Antibody mutants against a bacterial isopropylmalate/homocitrate/citramalate synthase

Target, whose residues carry no prefix: MKGVEIVKAYYNSFNQKDWQGMLDLLDENIRHESNQGDVRVGKEKFTAFLQKMDESYEETLTDMVFLAEETGTRVAVEFVVNGIYKKGEEGLPEAHGQTYVLPAGAFLEVKDGKITRVTTYYNLTLWIELVSK

Starting antibody Fv, with heavy (H:) and light (L:) chains each numbered sequentially: VH: EVQLVESGGGLVQPGGSLRLSCAASGFTSGSPKIHWVRQAPGKGLEWVASINPNLGITSYADSVKGRFTISADTSKNTAYLQMNSLRAEDTAVYYCARDRRVLIFKNNNWIVVGIHYWGQGTLVTVSS VL: DIQMTQSPSSLSASVGDRVTITCRASQSVISYLAWYQQKPGKAPKLLIYSASSLESGVPSRFSGSRSGTDFTLTISSLQPEDFATYYCQQYLKTPLTFGQGTKVEIK

A model of the two together, with the target as the first chain:
């Protein structure tokens, strides 16, 4: 089975807020990164990330397009994030329940039926503008 | 606890040179941008130069471009401002300053939240 | 270059007054706008970042707001320690630019 099907299941679980469904698709040593941030390694840190995301944001991904190279080990996804900003954090604008629509993407690596890397890309400056009304 | 201490100010004749130093302590992560900001007596704040120590990328105000050089020695946690061809209008208190950065949990990125760390300033007087 | 036009250049006020200082950017800086307080002989102190976010340890009587390219610093009830010069500053891109300052004096 190609990695595309694993990645589709991963993002379907995200849209259903099935955090355990997402975690079940990850390698034990999952590398979780954003386009400029330090790498978070392992399911424990990924679980903490999901808990924070659930608390602070409510996001649904639409217009997803999945691309893979021939071996199916490298997958790219582009999508639109439709979100609600529920709770702030230091460094970001205050949260007042603002909605936002934001293009984004990710690059993933799949090995032995598990996702081994998720690198998420989005324009943080644009997001700040969208939530700074 | 973050501290910045400038040194190297003094009296210099027009056309002369001076090198300012900024020693930093208490920084534990990353190399946020380092800035020099000056303030002429009785005047407002003017940005002079910045460096990203990790990338070596520098930028300068037009008023000092070609005359001033900002540099950093990360092993000594020190930034420098080499000032050449000094003019009377360069007379000012020179502050070393650094961005505060916070790690945003949203995407595990550092974001700049303004210039929080300032030294005490060092006076440069350019007169004959 | 992004010019920051700050007004007024000075004002006189009494303890307890509501004080408003404005700053206009010549082009959009999004919310990459900071406010600083400076007392004579001292380095500037960061009060507000991201247009409206209060820096840790800064009293809640200080607030910032944005409307397009217009930014406002408000002191809801002026205190004796608030007599100082205030600067806005954009930090979206170099050259970093400051407003010319607003001196707040006791009446």
């Amino acid at each position: 089975m190609k990695g595309v099907e694993i990645v589709k299941a991963y993002y379907n679980s995200f849209n259903q807020k099935d955090w355990q469904g997402m975690l079940d698709l990850l390698d034990e040593n999952i590398r979780h990164e954003s386009n400029q941030g330090d790498v978070r390694v392992g399911k424990e840190k990924f679980t903490a990330f999901l808990q924070k995301m659930d608390e602070s944001y409510e996001e649904t991904l639409t217009d997803m397009v999945f691309l893979a190279e021939e071996t199916g080990t490298r997958v790219a996804v582009e999508f639109v994030v439709n979100g609600i900003y529920k709770k702030g954090e230091e460094g970001l604008p205050e949260a007042h329940g603002q909605t936002y629509v934001l293009p984004a993407g990710a690059f993933l690596e799949v090995k032995d039926g598990k996702i081994t890397r998720v690198t998420t890309y989005y324009n943080l400056t644009l997001w700040i503008e969208l939530v700074s009304k | 606890e973050v501290q910045l201490v400038e040194s190297g100010g003094g009296l210099v004749q027009p056309g002369g040179s001076l090198r300012l130093s900024c020693a930093a302590s208490g920084f534990t992560s990353g190399s946020p941008k380092i800035h020099w900001v000056r303030q002429a007596p009785g005047k407002g704040l003017e940005w002079v130069a910045s460096i990203n120590p990790n990338l070596g990328i520098t930028s300068y105000a037009d008023s000092v471009k070609g005359r001033f050089t900002i540099s950093a020695d990360t092993s000594k946690n020190t930034a420098y401002l080499q000032m050449n061809s000094l003019r009377a209008e360069d007379t000012a208190v020179y502050y070393c300053a650094r961005d505060r950065r916070v790690l945003i949990f949203k995407n595990n990125n550092w974001i700049v939240v303004g210039i929080h760390y300032w030294g005490q300033g060092t006076l440069v007087t350019v007169s004959s | 270059d992004i010019q920051m036009t700050q007004s007024p250049s000075s004002l006189s006020a009494s303890v307890g007054d509501r004080v408003t200082i404005t700053c206009r950017a010549s082009q959009s800086v999004i919310s990459y706008l900071a406010w600083y307080q400076q007392k004579p002989g001292k380095a500037p102190k960061l009060l507000i970042y991201s247009a409206s976010s209060l820096e840790s340890g800064v009293p809640s009587r200080f607030s910032g707001s944005r409307s397009g390219t217009d930014f406002t610093l408000t002191i809801s009830s002026l205190q004796p320690e608030d007599f100082a010069t205030y600067y806005c500053q954009q930090y979206l891109k170099t050259p970093l630019t400051f407003g010319q300052g607003t001196k707040v004096e006791i009446k």

All structures and outcomes here were computed predictions, and nothing was measured in a lab.

Mutant 1 changed H:asparagine 108 to threonine and H:asparagine 109 to tyrosine in CDR-H3, and L:serine 53 to glutamate in CDR-L2. H:Asn108 had hydrogen-bonded to the Asp38 backbone and touched Arg40, H:Asn109 had rested against Gln36 and Gly37, and L:Ser53 had grazed Leu92 and Pro93. The mutant scored below the starting design, which remained the parent. No reliable binding pose emerged, leaving the cause unclear.

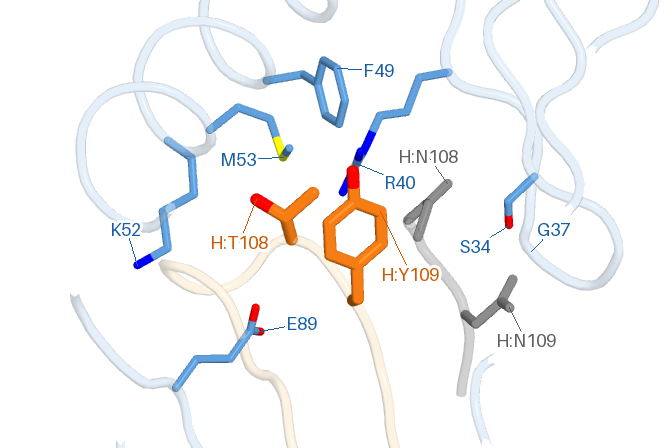
H:asparagine 108 to threonine and H:asparagine 109 to tyrosine, overlaid on the parent's pose near Ser34, Gly37 and Arg40, with old side chains gray, new ones orange and target residues blue. Only one of the repeated predictions is pictured each time, with dashes for its possible hydrogen bonds; a bond that most other predictions lack is treated as absent in the text.

Mutant 2 changed H:lysine 106 to isoleucine, H:isoleucine 111 to proline and H:valine 113 to arginine in CDR-H3, and L:isoleucine 30 to phenylalanine in CDR-L1. H:Lys106 had lain against Tyr57, Leu92, Tyr122 and Trp127 and bonded to Glu89 through its backbone. H:Ile111 had touched Gly91, H:Val113 had brushed it, and L:Ile30 had met Thr125 and Glu129. Predicted affinity was lower. The pose was again too uncertain to interpret.

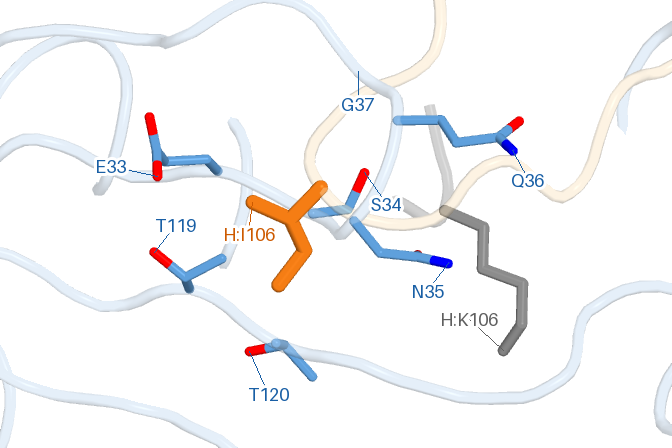
H:lysine 106 to isoleucine, overlaid on the parent's pose, with Glu33 through Gly37.

Mutant 3 changed H:asparagine 107 to alanine and L:serine 31 to isoleucine. H:Asn107 had contacted Ser34 and Tyr122, with a backbone hydrogen bond to Ser34, while L:Ser31 had hydrogen-bonded to Ser132. The pair gave a large predicted gain and became the parent. H:Ala107 formed a backbone-to-backbone bond with Gly37, and L:Ile31 packed against Pro93 and Ile128, although L:Tyr32 lost Thr125. Alanine may have let the loop settle against the target's strand while isoleucine covered a nonpolar patch, but their contributions could not be separated.

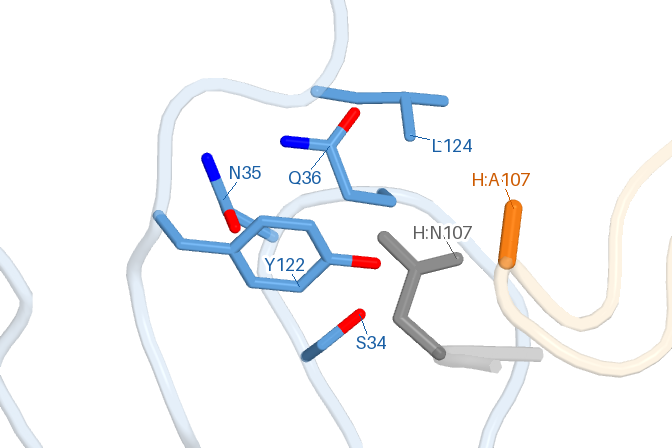
H:asparagine 107 to alanine, with Ser34, Gln36, Tyr122 and Leu124.

Mutant 4 changed H:isoleucine 104 to tyrosine, H:lysine 106 to asparagine and H:asparagine 108 to glycine. H:Ile104 had covered Gly91 and Leu92, H:Lys106 had reached Leu92, Tyr122, Leu124 and Trp127, and H:Asn108 had held Asp38 and Arg40. This mutant underperformed the parent in silico. H:Tyr104 hydrogen-bonded to Tyr122, H:Asn106 moved to Ala48 and Lys52, and H:Gly108 kept only a backbone bond to Asp38. The loop had rearranged, and its new polar contacts probably failed to replace the packing of lysine's long chain.

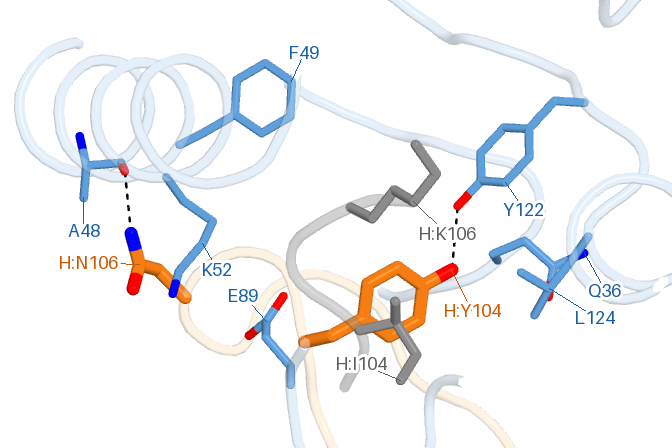
H:lysine 106 to asparagine and H:isoleucine 104 to tyrosine, with the parent overlaid on the new pose near Ala48, Lys52 and Tyr122.

Mutant 5 changed H:phenylalanine 105 to glutamate and H:asparagine 108 to leucine. H:Phe105 had lain against Arg40, Phe49 and Lys52, and H:Asn108 against Asp38 and Arg40. The result was a predicted loss. H:Glu105 formed a salt bridge with Arg40, and H:Leu108 packed among His32, Glu33, Ser34, Arg40 and Phe49. However, the bonds from H:108 to Asp38 disappeared, as did contacts with the loop at Gly91 and Leu92. Those losses may have outweighed two plausible side-chain fits.

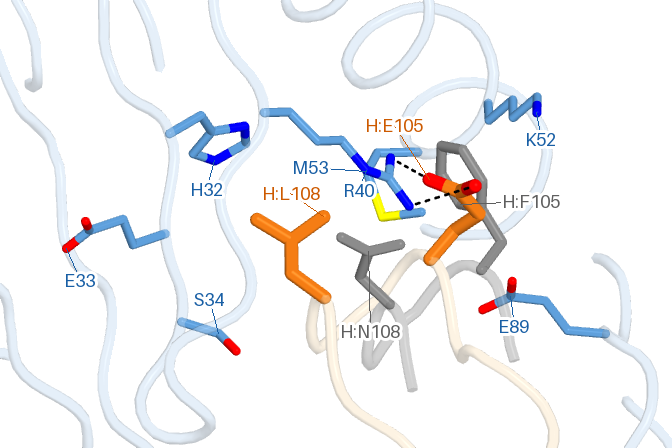
H:asparagine 108 to leucine and H:phenylalanine 105 to glutamate, with His32, Ser34, Arg40 and Lys52.

Mutant 6 changed H:leucine 103 to tyrosine, H:asparagine 108 to leucine, H:asparagine 109 to glycine and L:tyrosine 32 to phenylalanine. H:Leu103 had only skimmed Glu89, and L:Tyr32 had skimmed Ile128. H:Asn108 had bonded to the Asp38 backbone, and H:Asn109 to that of Gln36. The mutant was predicted to bind more tightly, and all four mutations were carried forward. H:Tyr103 hydrogen-bonded to Asp38, L:Phe32 packed against Ile128, and H:Lys106 gained a salt bridge with Glu59. H:Leu108 sat by His32 and Phe49, this time with backbone bonds to Ser34 and Asp38. H:Gly109 made little contact, but its flexibility may have helped leucine fit while keeping those bonds.

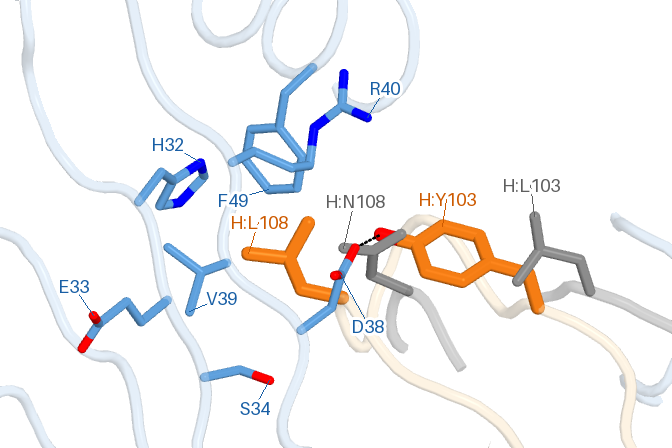
H:asparagine 108 to leucine and H:leucine 103 to tyrosine, with His32, Ser34, Asp38 and Phe49.

Mutant 7 changed H:valine 102 to isoleucine and H:alanine 107 to methionine. H:Val102 had touched Glu90, while H:Ala107 had sat against Gln36 and Leu124 with a backbone bond to Ser34. Predicted affinity was far lower. H:Ile102 kept Glu90 and H:Met107 reached Leu92, Tyr122, Leu124 and Trp127, but H:Lys106 lost its backbone bond to Glu89. Methionine may have displaced the loop despite touching more of the target.

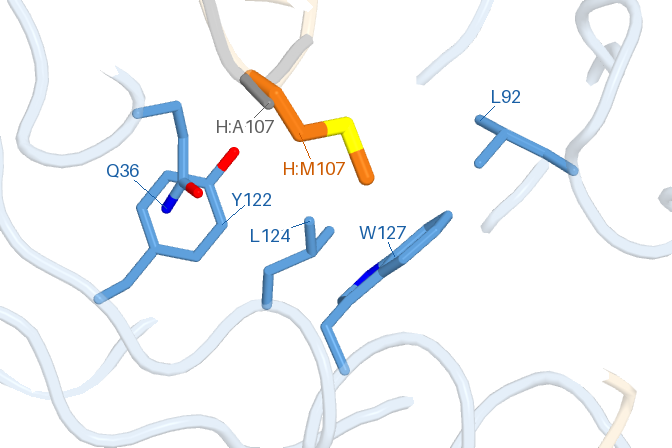
H:alanine 107 to methionine, with Leu92, Tyr122, Leu124 and Trp127.

Mutant 8 changed H:valine 102 to tyrosine, H:isoleucine 111 to valine and, in the framework, L:tyrosine 49 to valine. H:Val102 had packed against Glu90, L:Tyr49 had hydrogen-bonded to it, and H:Ile111 had grazed Gly91. The mutant scored far below the parent. H:Tyr102 bonded to Glu90, but L:Val49 made no lasting contact, H:Val111 only brushed Leu124, and H:Arg100 lost its salt bridge with Glu90. One new bond apparently did not compensate for disturbing that carboxylate's other partners.

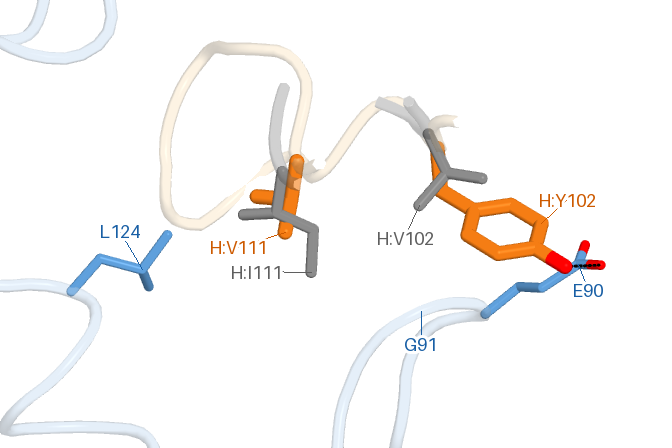
H:valine 102 to tyrosine and H:isoleucine 111 to valine, with Glu90, Gly91 and Leu124.

Mutant 9 changed H:tyrosine 103 to phenylalanine, H:alanine 107 to aspartate, H:leucine 108 to tyrosine and H:tryptophan 110 to tyrosine. H:Tyr103 and H:Trp110 had contacted Asp38, H:Ala107 had met Gln36 and Leu124, and H:Leu108 had lain by His32 and Phe49. Predicted affinity was about unchanged, and the parent was kept. H:Phe103 and H:Tyr110 left Asp38, H:Asp107 touched Asn35, and H:Tyr108 lay on Asp38 and Arg40. H:Lys106 traded Glu59 for Leu92 and Leu124. The contacts did not explain why so much change cost so little.

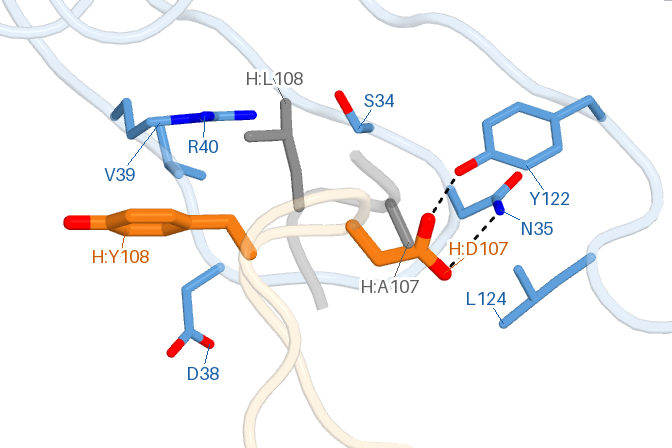
H:leucine 108 to tyrosine and H:alanine 107 to aspartate, with Asn35, Asp38 and Arg40.

Mutant 10 changed H:lysine 106 to tryptophan and H:alanine 107 to leucine. H:Lys106 had run past Met53, Tyr57 and Trp127 to pair with Glu59, and H:Ala107 had touched Gln36 and Leu124. A large predicted loss followed. H:Trp106 kept that packing and hydrogen-bonded to Tyr57, while H:Leu107 met Tyr122 and Leu124. The salt bridge was gone, however, as were the backbone bonds from H:105 and H:106 to Glu89. The added bulk probably pushed the loop out of position.

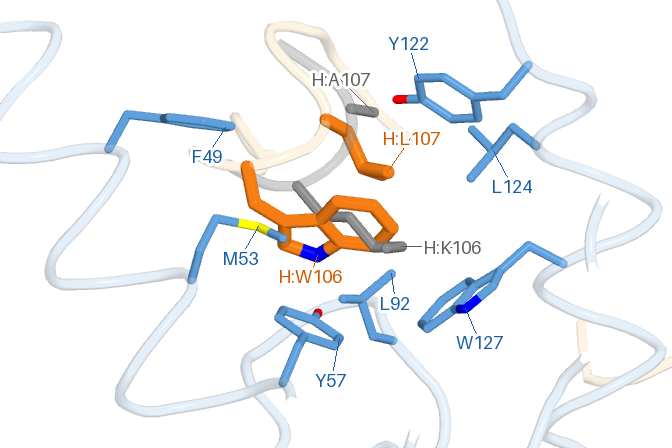
H:lysine 106 to tryptophan and H:alanine 107 to leucine, with Met53, Tyr57, Tyr122 and Trp127.

Mutant 11 changed H:proline 53 to leucine in CDR-H2, H:phenylalanine 105 to glutamate and H:isoleucine 111 to leucine. H:Pro53 had made no lasting contact, H:Phe105 had lain against Arg40, Phe49 and Lys52, and H:Ile111 had grazed Gly91. The mutant outperformed the parent in silico and replaced it. H:Glu105 formed a salt bridge with Arg40, which H:Tyr103 and H:Leu108 now also contacted. H:Leu111 reached Ile128, while H:Leu53 stayed off the target. Glutamate and H:Leu108 had accompanied a loss in mutant 5, so any benefit likely depended on their surroundings, perhaps H:Tyr103 and H:Gly109.

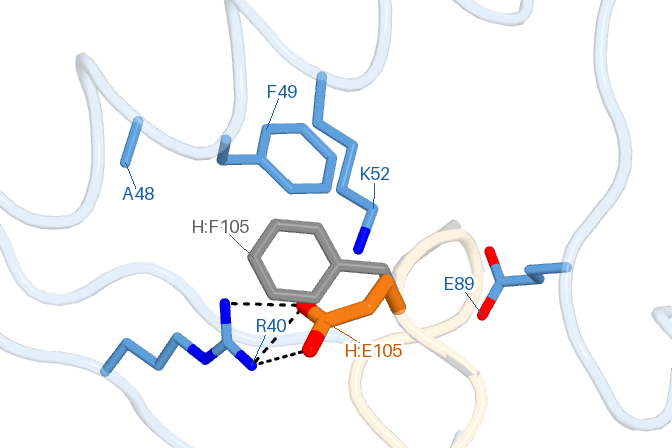
H:phenylalanine 105 to glutamate, with Arg40, Phe49, Lys52 and Glu89.

Mutant 12 changed H:isoleucine 104 to valine, H:alanine 107 to valine and H:leucine 108 to phenylalanine. H:Ile104 had covered Gly91 and Leu92, H:Ala107 and H:Leu108 had both made backbone bonds to Ser34, and the leucine had nestled by His32 and Phe49. It was predicted to bind much more weakly. H:Val104 shifted from Gly91 to Glu89. H:Val107 and H:Phe108 kept their packing but lost both Ser34 bonds, and H:Lys106 lost Glu59. The larger pair may have pried the loop off the strand.

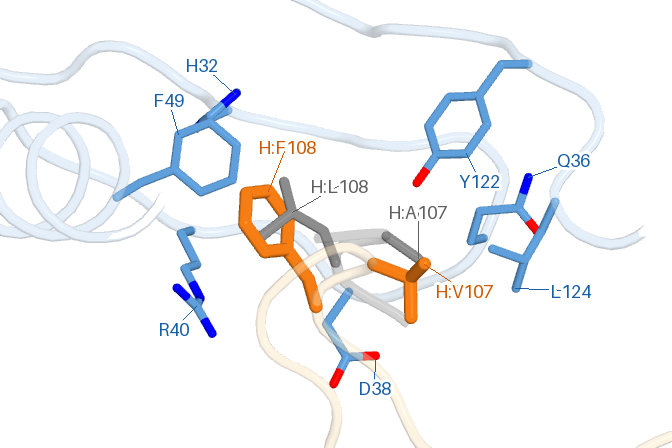
H:leucine 108 to phenylalanine and H:alanine 107 to valine, with His32, Gln36, Phe49 and Leu124.

Mutant 13 changed H:glutamate 105 to aspartate and L:isoleucine 30 to lysine. H:Glu105 had paired with Arg40 and touched Lys52, and L:Ile30 had rested on Ile128 and Glu129. The mutant fell far below the parent in predicted affinity. H:Asp105 formed salt bridges with Arg40 and Lys52, but its shorter chain held a negative charge near Glu89. L:Lys30 touched Thr125 and Glu129 without a salt bridge, and both it and L:Phe32 left Ile128. Charge repulsion and lost nonpolar packing were both plausible causes.

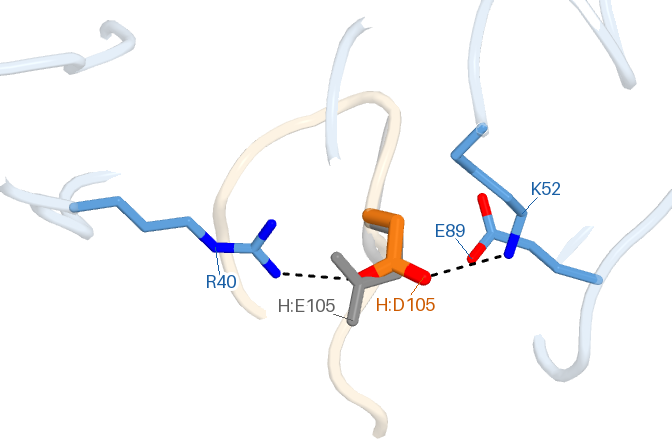
H:glutamate 105 to aspartate, with Arg40, Lys52 and Glu89.

Mutant 14 changed H:alanine 107 to threonine and L:serine 28 to histidine. H:Ala107 had contacted Ser34, Gln36 and Leu124, and L:Ser28 had brushed Glu129. It scored below the parent. H:Thr107 kept alanine's contacts and L:His28 made no stable ones. H:Tyr103 lost its hold on Asp38 and its packing against Arg40, while H:Trp110 bonded to Asp38 instead. The branched threonine may have nudged the loop.

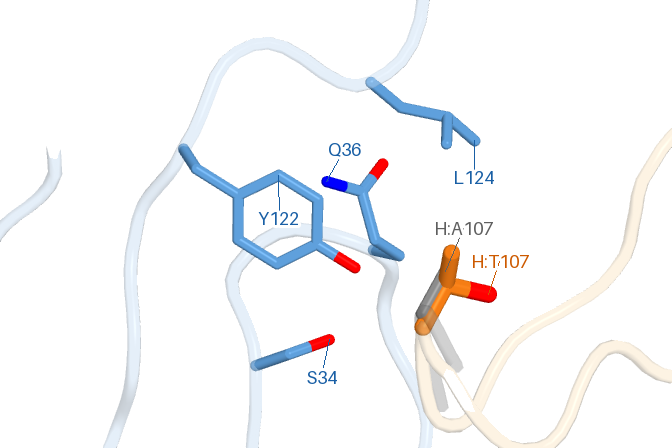
H:alanine 107 to threonine, with Ser34, Gln36 and Leu124.

Mutant 15 changed H:glutamate 105 to aspartate, H:lysine 106 to proline and H:leucine 111 to phenylalanine. H:Glu105 had paired with Arg40, H:Lys106 had paired with Glu59 and made backbone bonds to Glu89 and Tyr122, and H:Leu111 had touched Ile128. The predicted loss was large, and no dependable pose was found. Proline has neither a charge nor a backbone NH, so it may have removed key anchors, though its effect was not isolated.

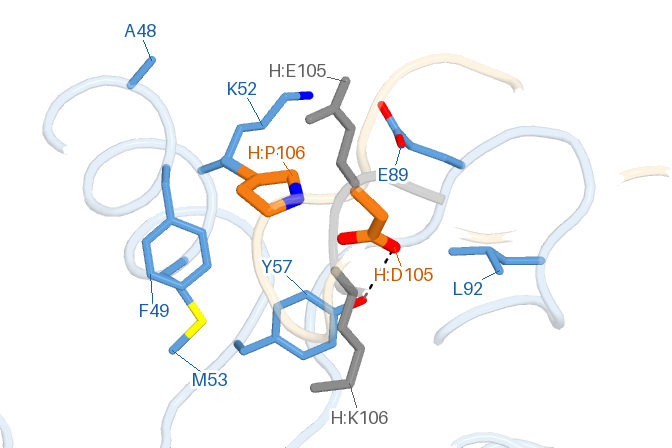
H:lysine 106 to proline and H:glutamate 105 to aspartate, with Lys52, Met53, Tyr57 and Glu89.

Mutant 16 changed H:isoleucine 104 to valine, H:glutamate 105 to glycine and L:tyrosine 49 to phenylalanine. H:Ile104 had covered Gly91 and Leu92, H:Glu105 had engaged Arg40 and Lys52, and L:Tyr49 had grazed Glu90. The mutant badly underperformed in silico. H:Val104 kept only Leu92, H:Gly105 kept only its backbone bond to Glu89, and L:Phe49 packed against Glu90. Losing the Arg40 salt bridge and the bond from H:Lys106 to Glu89 probably loosened the loop.

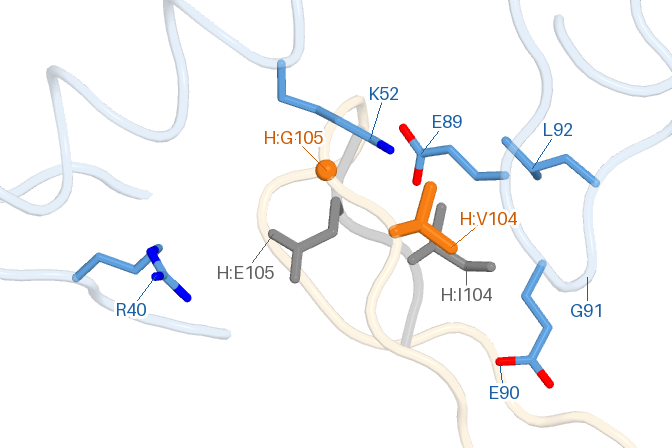
H:glutamate 105 to glycine and H:isoleucine 104 to valine, with Arg40, Lys52, Gly91 and Leu92.

The best design was mutant 11, which also carried the mutations of mutants 3 and 6. It had a confidently modelled interface and was predicted to bind far more tightly than the start.

Its sequence: VH: EVQLVESGGGLVQPGGSLRLSCAASGFTSGSPKIHWVRQAPGKGLEWVASINLNLGITSYADSVKGRFTISADTSKNTAYLQMNSLRAEDTAVYYCARDRRVYIEKALGWLVVGIHYWGQGTLVTVSS VL: DIQMTQSPSSLSASVGDRVTITCRASQSVIIFLAWYQQKPGKAPKLLIYSASSLESGVPSRFSGSRSGTDFTLTISSLQPEDFATYYCQQYLKTPLTFGQGTKVEIK

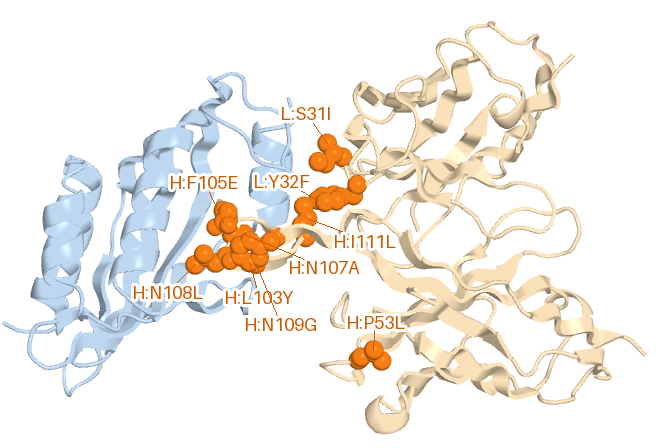
The whole final complex, with the target pale blue, the antibody pale orange and side chains that differ from the start as orange spheres.

The predictions favored a CDR-H3 held by backbone bonds to Ser34, Asp38, Glu89 and Tyr122. Along it, they favored tyrosine at H:103 to hydrogen-bond with Asp38 and Arg40, isoleucine at H:104 over Gly91 and Leu92, and glutamate at H:105 facing Arg40. At H:106, lysine offered a long chain for Tyr57 and Trp127 and a charge for Glu59. A small alanine at H:107, leucine at H:108 by His32 and Phe49, and glycine at H:109 completed the fit. The helix around Ile128 suited nonpolar side chains from H:Leu111, L:Ile30, L:Ile31 and L:Phe32.

Mutants fared worse when they replaced H:Val102, H:Ile104, H:Lys106 or L:Tyr49, shortened H:Glu105, or put larger uncharged residues in place of H:Ala107. Every mutation came with others, so these preferences were inferences about combinations, and mutant 9 showed that H:103, H:107 and H:108 could tolerate another arrangement. Overall, the predictions favored keeping the loop's backbone bonds and charge pairs over adding bulk for more contact.